# Mutating a nanobody against a truncated hemoglobin

The starting design was a nanobody that sat against a largely helical face of a truncated hemoglobin from Cyclobacteriaceae. All structures and binding effects described here were computed, and none was measured.

Target: MNEFQTVYQAIGEEKIKELAKYFYEGVAQNEALRALYPSDLEAAEERLFLFLLQVFGGPTTYSEQRGHPRLRMRHLEWAIDDNMRNHWLSTMFTAMDKISVEQNIKELMMSYFVKVANHMINQ

Starting design: EVQLVESGGGLVQPGRSLTLSCAASGFTVSRYLMGWYRQAPGKQRELVAAIFGGSTYPADSVKGRFTISRDNAKNSIYLQMNSLRPEDTALYYCAAIDTVAFKTYWGQGTQVTVSS

Folding the sequences together gives this model.
């Protein structure tokens, strides 16, 4: 990856949208994980999509909307234990495996998700 | 029955190296998200490094010092720990995450103590 290139610049908005879609498909298929999420997964998917766009160097729409708690804080503050953190990470990694991106960029994104998973426990 | 058995922990001086091993039985390590986790006294268990597919994902706190690896023929994963520091002192666990069964399989842990 070019040292000046963001993940967003490298893979584009469509791949990030696919990632959010595959992640919530995984959530929907896992009954225990599903129970931790609000009834409207479509709205949750949109919030994750906007969050990922911003995190990976795209538009800052997520921060500009301000009407919602940060995705990490909202989902991480309710009774997340070791097992739930692990299944969140596994669901995200499985979703990452379904999108078609260059391996070095995939590894950067997955490394970020390891950070998120560890931060879930320390909050 | 799924089992994970860690070994290789011990007391070492700062700056030294250790290799942890985790032998798996009852499942195939290459089919799961596998990881090394650690828990220091009074702290939550944190992910140290993960291996998934053909790639590895060390946590920032150990990047450049620790390397996770997998040997499919031995159905095992390893953690090579270099340049050990006192803050690496913890009980280290091997884990396999089975999302289909909604289970995390944990080993019993192996203690690593880094002290003079």
């Amino acid at each position: 990856m070019n040292e000046f290139q963001t993940v967003y610049q490298a893979i584009g908005e469509e791949k990030i949208k696919e990632l959010a879609k595959y992640f919530y498909e995984g959530v929907a298929q896992n009954e225990a994980l599903r129970a931790l999420y609000p009834s409207d997964l479509e709205a949750a998917e949109e919030r994750l999509f906007l969050f990922l766009l911003q995190v990976f160097g795209g538009p800052t729409t997520y921060s500009e909307q301000r009407g919602h708690p940060r995705l990490r804080m909202r989902h991480l503050e309710w009774a997340i234990d070791d097992n739930m953190r692990n299944h969140w990470l596994s669901t995200m990694f499985t979703a990452m495996d379904k999108i078609s991106v260059e391996q070095n960029i995939k590894e950067l994104m997955m490394s970020y998700f390891v950070k998120v998973a560890n931060h879930m426990i320390n909050q | 029955e799924v089992q994970l058995v860690e070994s290789g922990g011990g007391l070492v001086q700062p700056g030294r190296s250790l290799t942890l091993s985790c032998a798996a039985s009852g499942f195939t390590v290459s089919r799961y998200l596998m990881g090394w986790y650690r828990q220091a006294p009074g702290k939550q268990r944190e992910l140290v490094a993960a291996i998934f597919g053909g790639s590895t994902y060390p946590a920032d706190s150990v990047k450049g010092r620790f390397t996770i690896s997998r040997d499919n023929a031995k159905n095992s994963i390893y953690l090579q720990m270099n340049s050990l520091r006192p803050e690496d002192t913890a009980l280290y666990y091997c884990a396999a995450i089975d999302t289909v069964a909604f289970k995390t399989y944990w080993g019993q842990g192996t203690q690593v103590t880094v002290s003079s």

Residues are numbered sequentially along each chain, not by an antibody scheme. The binder's CDR3 loop lay around target Asn83, Asn86 and His87, while CDR2 met target Phe93, Gln103 and Glu107. Leu33 of CDR1 rested on target Leu89, Ser90 and Phe93, and the framework added contacts that included a salt bridge from Arg45 to target Asp82.

## Isoleucine 97 to methionine, threonine 104 to glutamine

In this binder, mutating isoleucine 97 to methionine and threonine 104 to glutamine was predicted to reduce binding sharply. Ile97 had packed against target Asn86 and His87, and Thr104 had hydrogen-bonded to target Asn83 and Asn86. Longer side chains may have fitted poorly, but the design had no reliable pose.

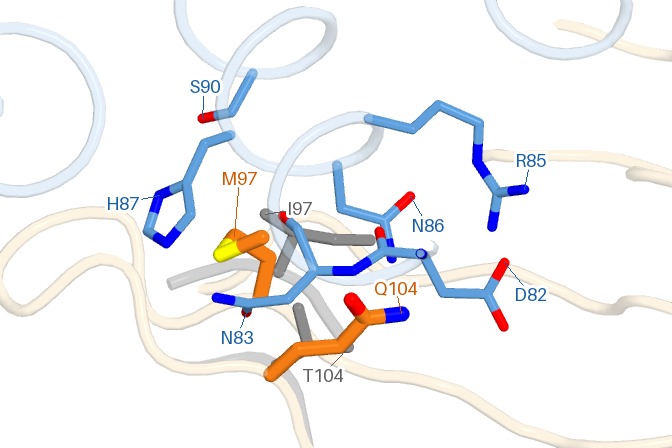
Isoleucine 97 to methionine and threonine 104 to glutamine (old side chains gray, new orange) beside target Asn83, Asn86 and His87 (blue). In every panel, a dashed line is a polar contact in that particular model; the description keeps to bonds found in a majority of the models.

## Serine 55 to threonine

Modeling suggested that serine 55 to threonine, versus the running best, loosened binding. Ser55 had hydrogen-bonded to target Gln103 and Glu107. Threonine keeps the hydroxyl, so its extra methyl group may have crowded the site, although its placement was uncertain.

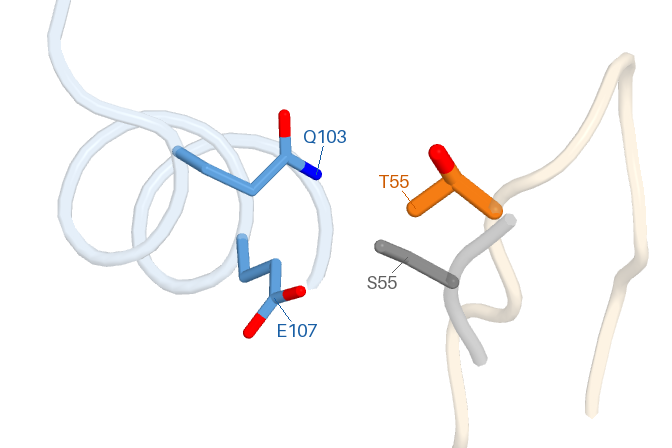
Serine 55 to threonine beside target Gln103 and Glu107.

## Threonine 99 to leucine

Here threonine 99 to leucine was examined, and predicted binding was greatly diminished. Thr99 had only grazed target Asn30, His87 and Ser90. No dependable pose emerged, but these polar neighbors may disfavor a larger, hydrophobic group.

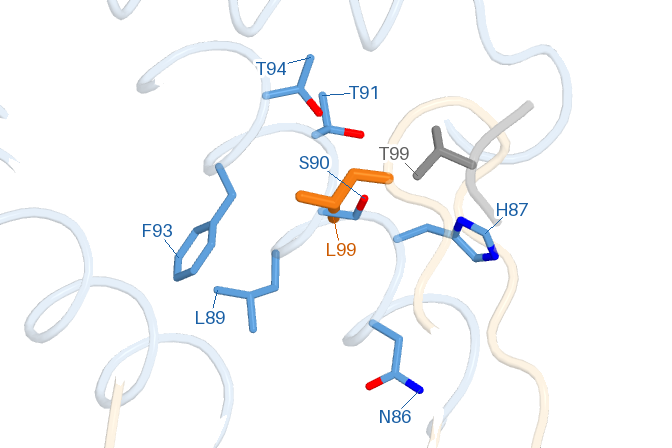
Threonine 99 to leucine, overlaid on the earlier pose, near target His87, Ser90 and Thr91.

## Phenylalanine 52 to isoleucine, alanine 59 to isoleucine

In this binder, mutating both phenylalanine 52 and alanine 59 to isoleucine reduced predicted binding. Phe52 had rested against target Phe93 and Asp97, whereas Ala59 merely brushed target Val114 and Asn118. With the new arrangement unresolved, either the lost ring or the added bulk could have been responsible.

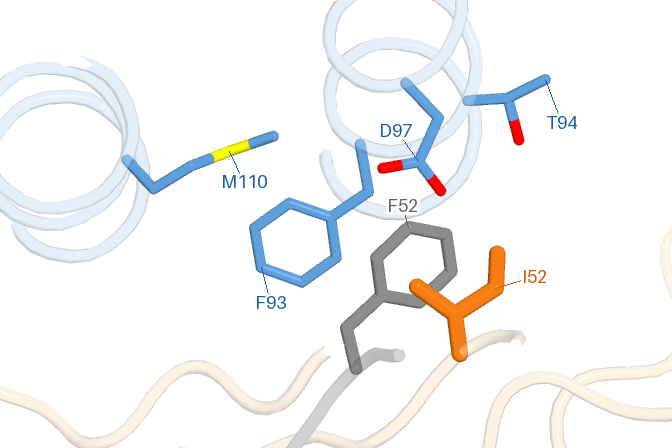
Phenylalanine 52 to isoleucine beside target Phe93 and Asp97.

## Tyrosine 57 to glycine, threonine 99 to tyrosine

Modeling suggested that tyrosine 57 to glycine with threonine 99 to tyrosine loosened binding severely. Tyr57 had covered target Phe93, Glu107 and Met110, while Thr99 had made little contact. The design could not be placed reliably, and the two effects could not be separated.

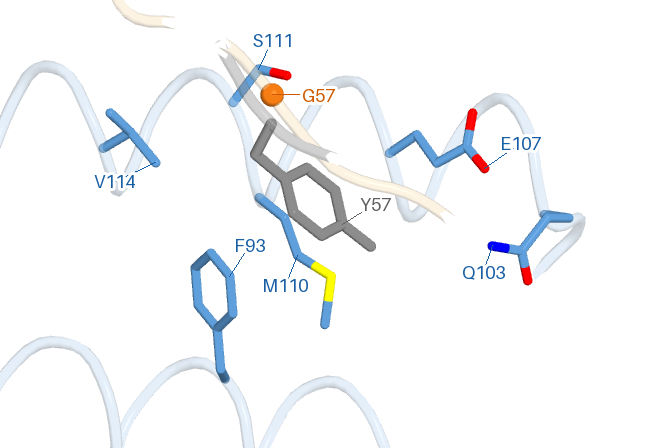
Tyrosine 57 to glycine, overlaid on the earlier pose, near target Phe93, Glu107 and Met110.

## Phenylalanine 102 to alanine

Phenylalanine 102 to alanine was examined next, and it greatly diminished predicted binding. The ring had nestled among target Asn30, Ala32, Met84 and His87. A methyl group probably could not span that site, though no trustworthy pose was available to show this.

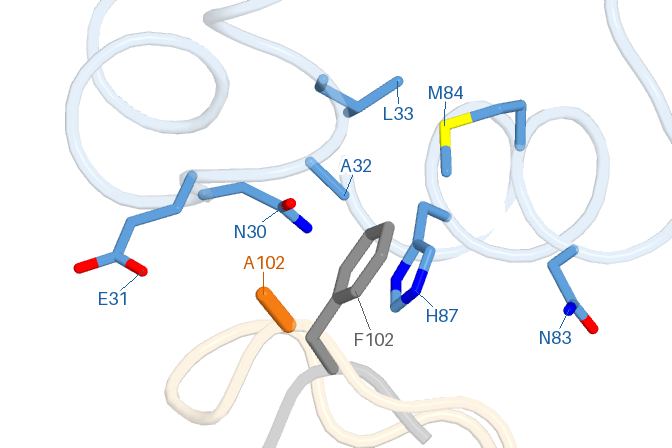
Phenylalanine 102 to alanine among target Asn30, Ala32, Met84 and His87.

## Serine 55 to glutamine

In this binder, serine 55 to glutamine was predicted to reduce binding. The new contacts were uncertain, but as with threonine, polarity was not enough. Hydrogen bonding to target Gln103 and Glu107 seemed to require serine's compactness. The starting design remained the running best.

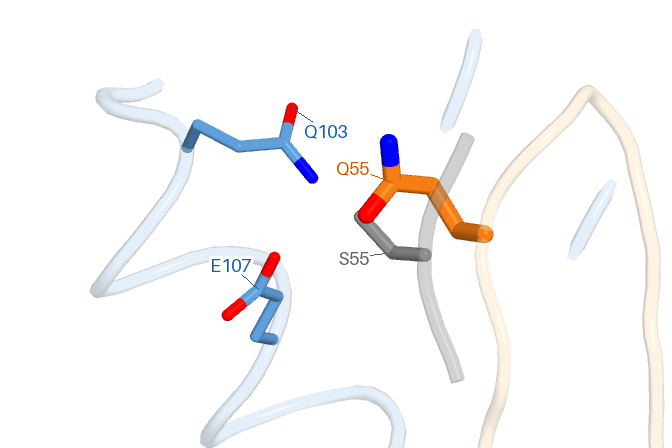
Serine 55 to glutamine beside target Gln103 and Glu107.

## Tyrosine 57 to alanine

The modeled complex suggested that tyrosine 57 to alanine tightened binding, and this design became the running best. Alanine gave up target Phe93 and Glu107, kept Met110 and added Ser111. Nearby, binder Gly54 and Thr56 gained backbone hydrogen bonds to target Gln103 and Glu107, respectively, and binder Ser55 reached target Met110. Removing the large ring apparently let the whole loop settle closer.

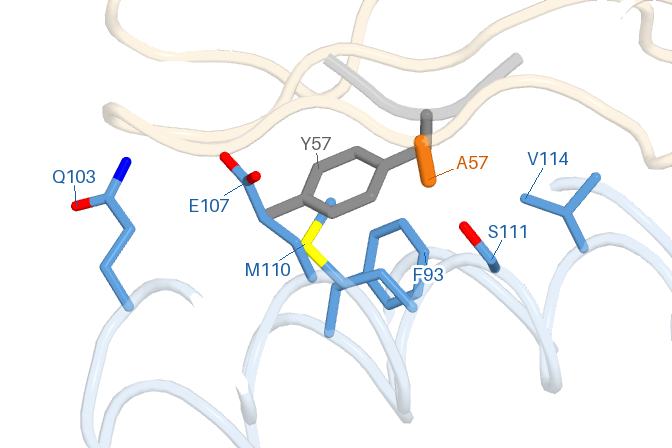
Tyrosine 57 to alanine beside target Glu107, Met110 and Ser111.

## Phenylalanine 52 to lysine, threonine 56 to tyrosine

Here phenylalanine 52 to lysine was examined with threonine 56 to tyrosine. Predicted binding was diminished. Phe52 had packed against target Phe93, Thr94 and Asp97; lysine kept Phe93 and hydrogen-bonded to Ser90 and Thr94. Binder Tyr56 touched target Glu107 without the former backbone bond, and binder Tyr37 and Phe102 lost some packing. The new bonds may not have repaid these losses and the cost of partly burying a charge.

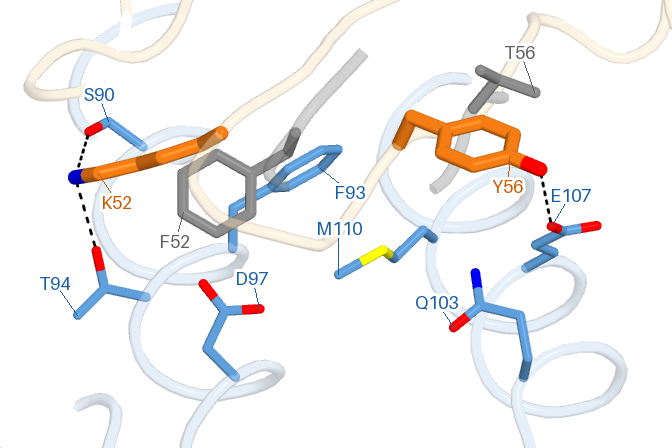
Phenylalanine 52 to lysine and threonine 56 to tyrosine near target Ser90, Phe93, Thr94 and Glu107.

## Threonine 99 to asparagine

In this binder, threonine 99 to asparagine boosted predicted binding and was carried forward. In the running best, Thr99 had hydrogen-bonded to target His87 and Ser90, with a backbone bond to Asn30. Asparagine bonded to target His87 and Thr91 instead. Its amide probably matched this polar patch in a way leucine could not.

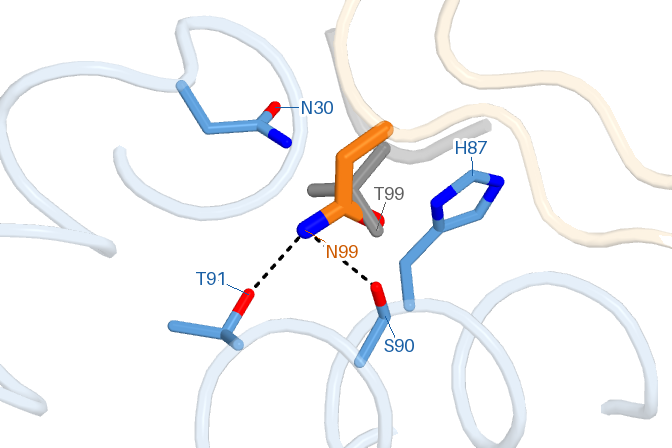
Threonine 99 to asparagine beside target His87, Ser90 and Thr91.

## Phenylalanine 52 to threonine, proline 58 to tyrosine

The modeled complex suggested that phenylalanine 52 to threonine with proline 58 to tyrosine left binding about the same, and neither was kept. Thr52 still met target Phe93 but not Thr94 or Asp97, while Tyr58 preserved the backbone bond to target Ser111. Either the phenylalanine ring was dispensable or the mutations offset each other.

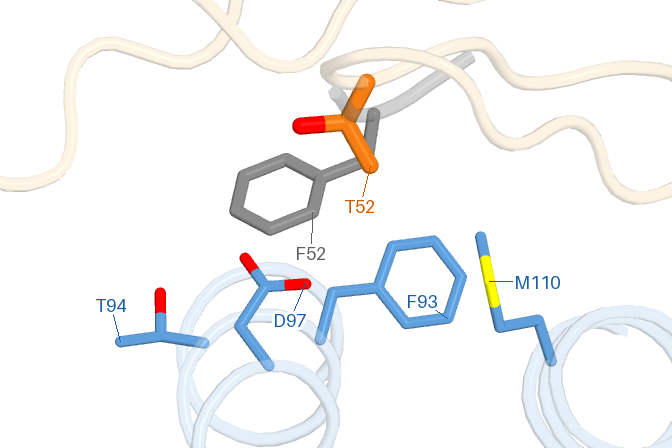
Phenylalanine 52 to threonine beside target Phe93, Thr94 and Asp97.

## Glycine 53 to arginine, proline 58 to tyrosine

Glycine 53 to arginine was examined with proline 58 to tyrosine. Predicted binding was enhanced, and both entered the running best. Glycine had made no lasting contact, whereas arginine lay against target Asp97 and formed a salt bridge with it. Tyr58 retained the backbone bond to target Ser111. Charge pairing was a plausible contributor, but neither mutation was tested alone.

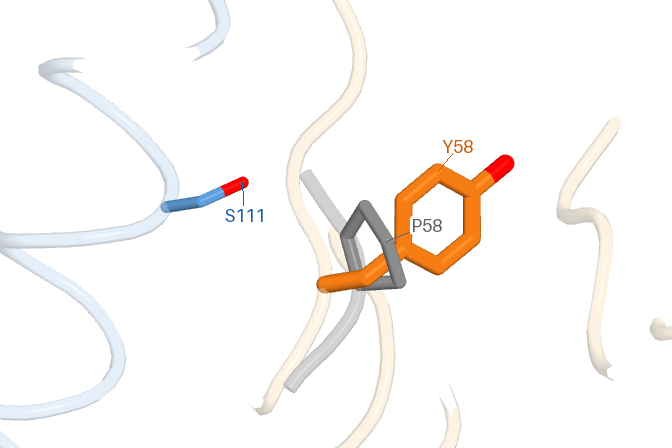
Proline 58 to tyrosine beside target Ser111.

## Phenylalanine 102 to tyrosine

In this binder, phenylalanine 102 to tyrosine did not appreciably alter predicted binding and was not kept. The ring still met target Ala32 and His87, exchanging target Asn30 and Met84 for target Leu33 and a backbone bond to Asn83. The trade appeared to be even.

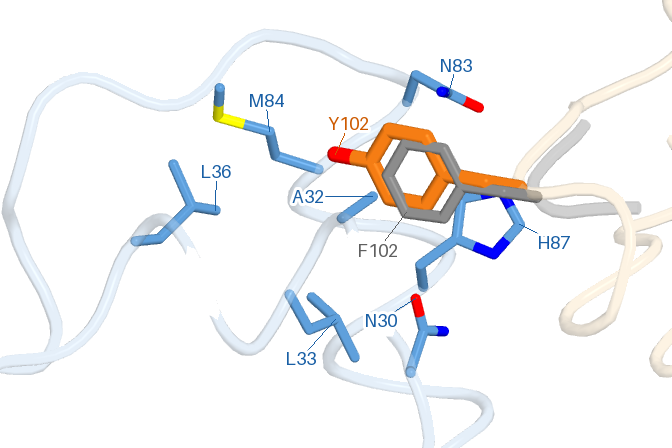
Phenylalanine 102 to tyrosine among target Ala32, Leu33, Asn83 and His87.

## Threonine 56 to tyrosine

The modeled complex suggested that threonine 56 to tyrosine left binding essentially unchanged, so threonine stayed. The backbone bond to target Glu107 survived, although binder Ser55 lost its packing there and binder Asp60 lost a salt bridge to target Lys115. This tolerance pointed to lysine as the likelier liability in the earlier pair, albeit in a different background.

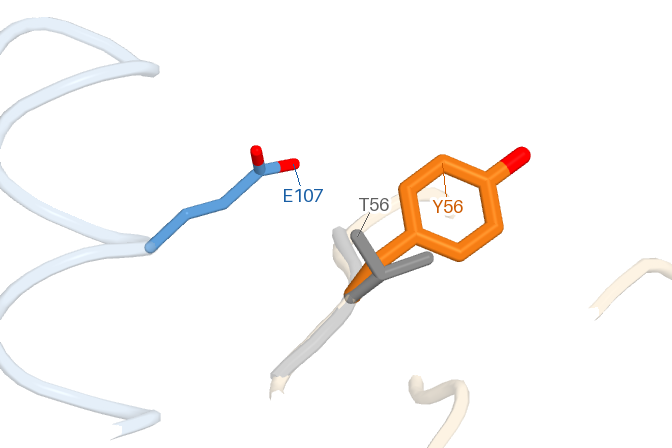
Threonine 56 to tyrosine beside target Glu107.

## Arginine 53 to serine

Here arginine 53 to serine was examined. Predicted binding was largely unaffected, and arginine stayed. Serine replaced the salt bridge and packing at target Asp97 with a hydrogen bond, suggesting that a positive charge was not essential.

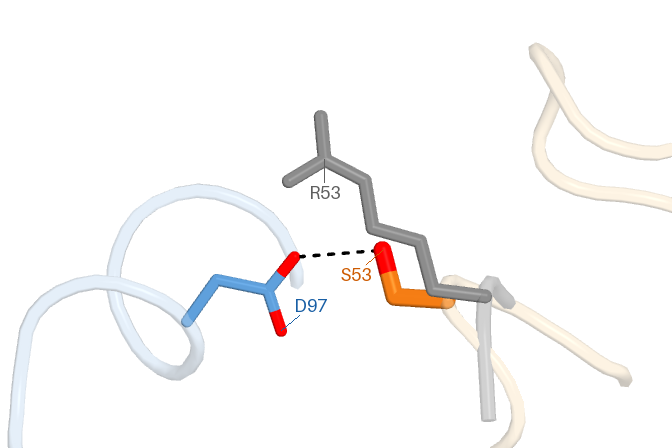
Arginine 53 to serine beside target Asp97.

## Phenylalanine 102 to asparagine

In this binder, phenylalanine 102 to asparagine left predicted binding about the same and was not adopted. Ring packing gave way to a hydrogen bond with target Asn30 and a backbone bond with target His87. Binder Asp60 lost its salt bridge, and binder Ile97 its packing against target His87. Polar bonding apparently compensated where alanine could not.

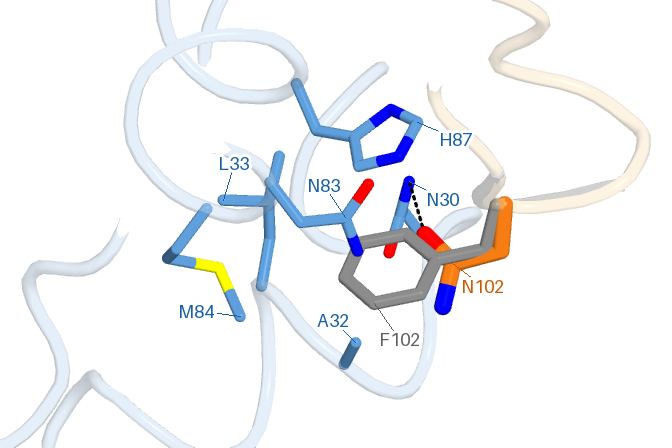
Phenylalanine 102 to asparagine beside target Asn30 and His87.

## Arginine 53 to asparagine, isoleucine 97 to serine

The modeled complex suggested that arginine 53 to asparagine with isoleucine 97 to serine loosened binding. Asn53 traded the salt bridge with target Asp97 for a hydrogen bond. Binder Ser97 kept target Asn86 but lost His87, against which binder Asn99 now packed. Because a similar trade at position 53 had been tolerated, losing isoleucine was the likelier cause.

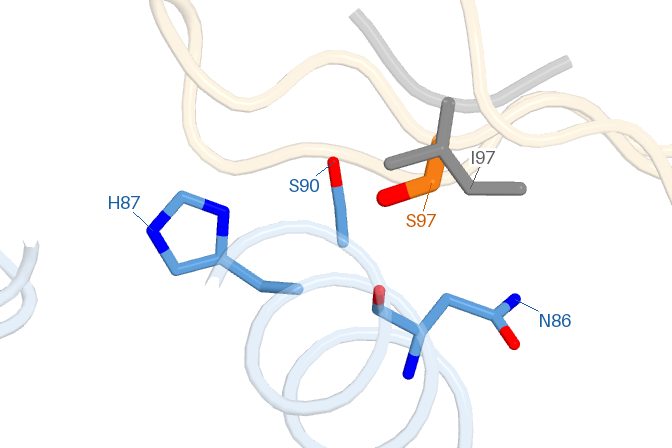
Isoleucine 97 to serine beside target Asn86 and His87.

## The final design and the target's preferences

The best design overall combined glycine 53 to arginine, tyrosine 57 to alanine, proline 58 to tyrosine and threonine 99 to asparagine. It had a confidently modeled interface and was predicted to bind far better than the start.

Final design: EVQLVESGGGLVQPGRSLTLSCAASGFTVSRYLMGWYRQAPGKQRELVAAIFRGSTAYADSVKGRFTISRDNAKNSIYLQMNSLRPEDTALYYCAAIDNVAFKTYWGQGTQVTVSS

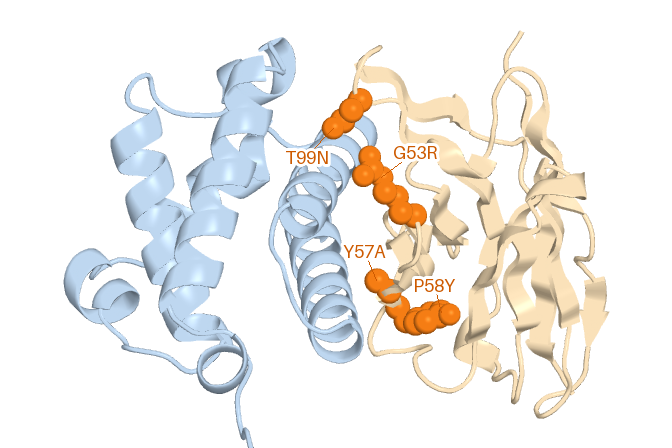
The final complex, with the target pale blue, the binder pale orange and the mutated side chains as orange spheres.

In the binder's CDR2, the predictions favored compact residues: alanine at 57, facing target Met110 and Ser111, and serine at 55, facing target Gln103 and Glu107. Alongside Tyr58, either arginine or serine at 53 served as a partner for target Asp97. In CDR3, they favored isoleucine at 97, asparagine at 99, and an aromatic ring or asparagine at 102, all around target His87. Binder Leu33 and the framework contacts also carried the interface but were not varied.

The predictions disfavored threonine or glutamine at 55, leucine at 99 and alanine at 102. Paired mutations argued less firmly against isoleucine or lysine at 52, methionine or serine at 97, tyrosine at 99, and glutamine in place of the hydrogen-bonding Thr104.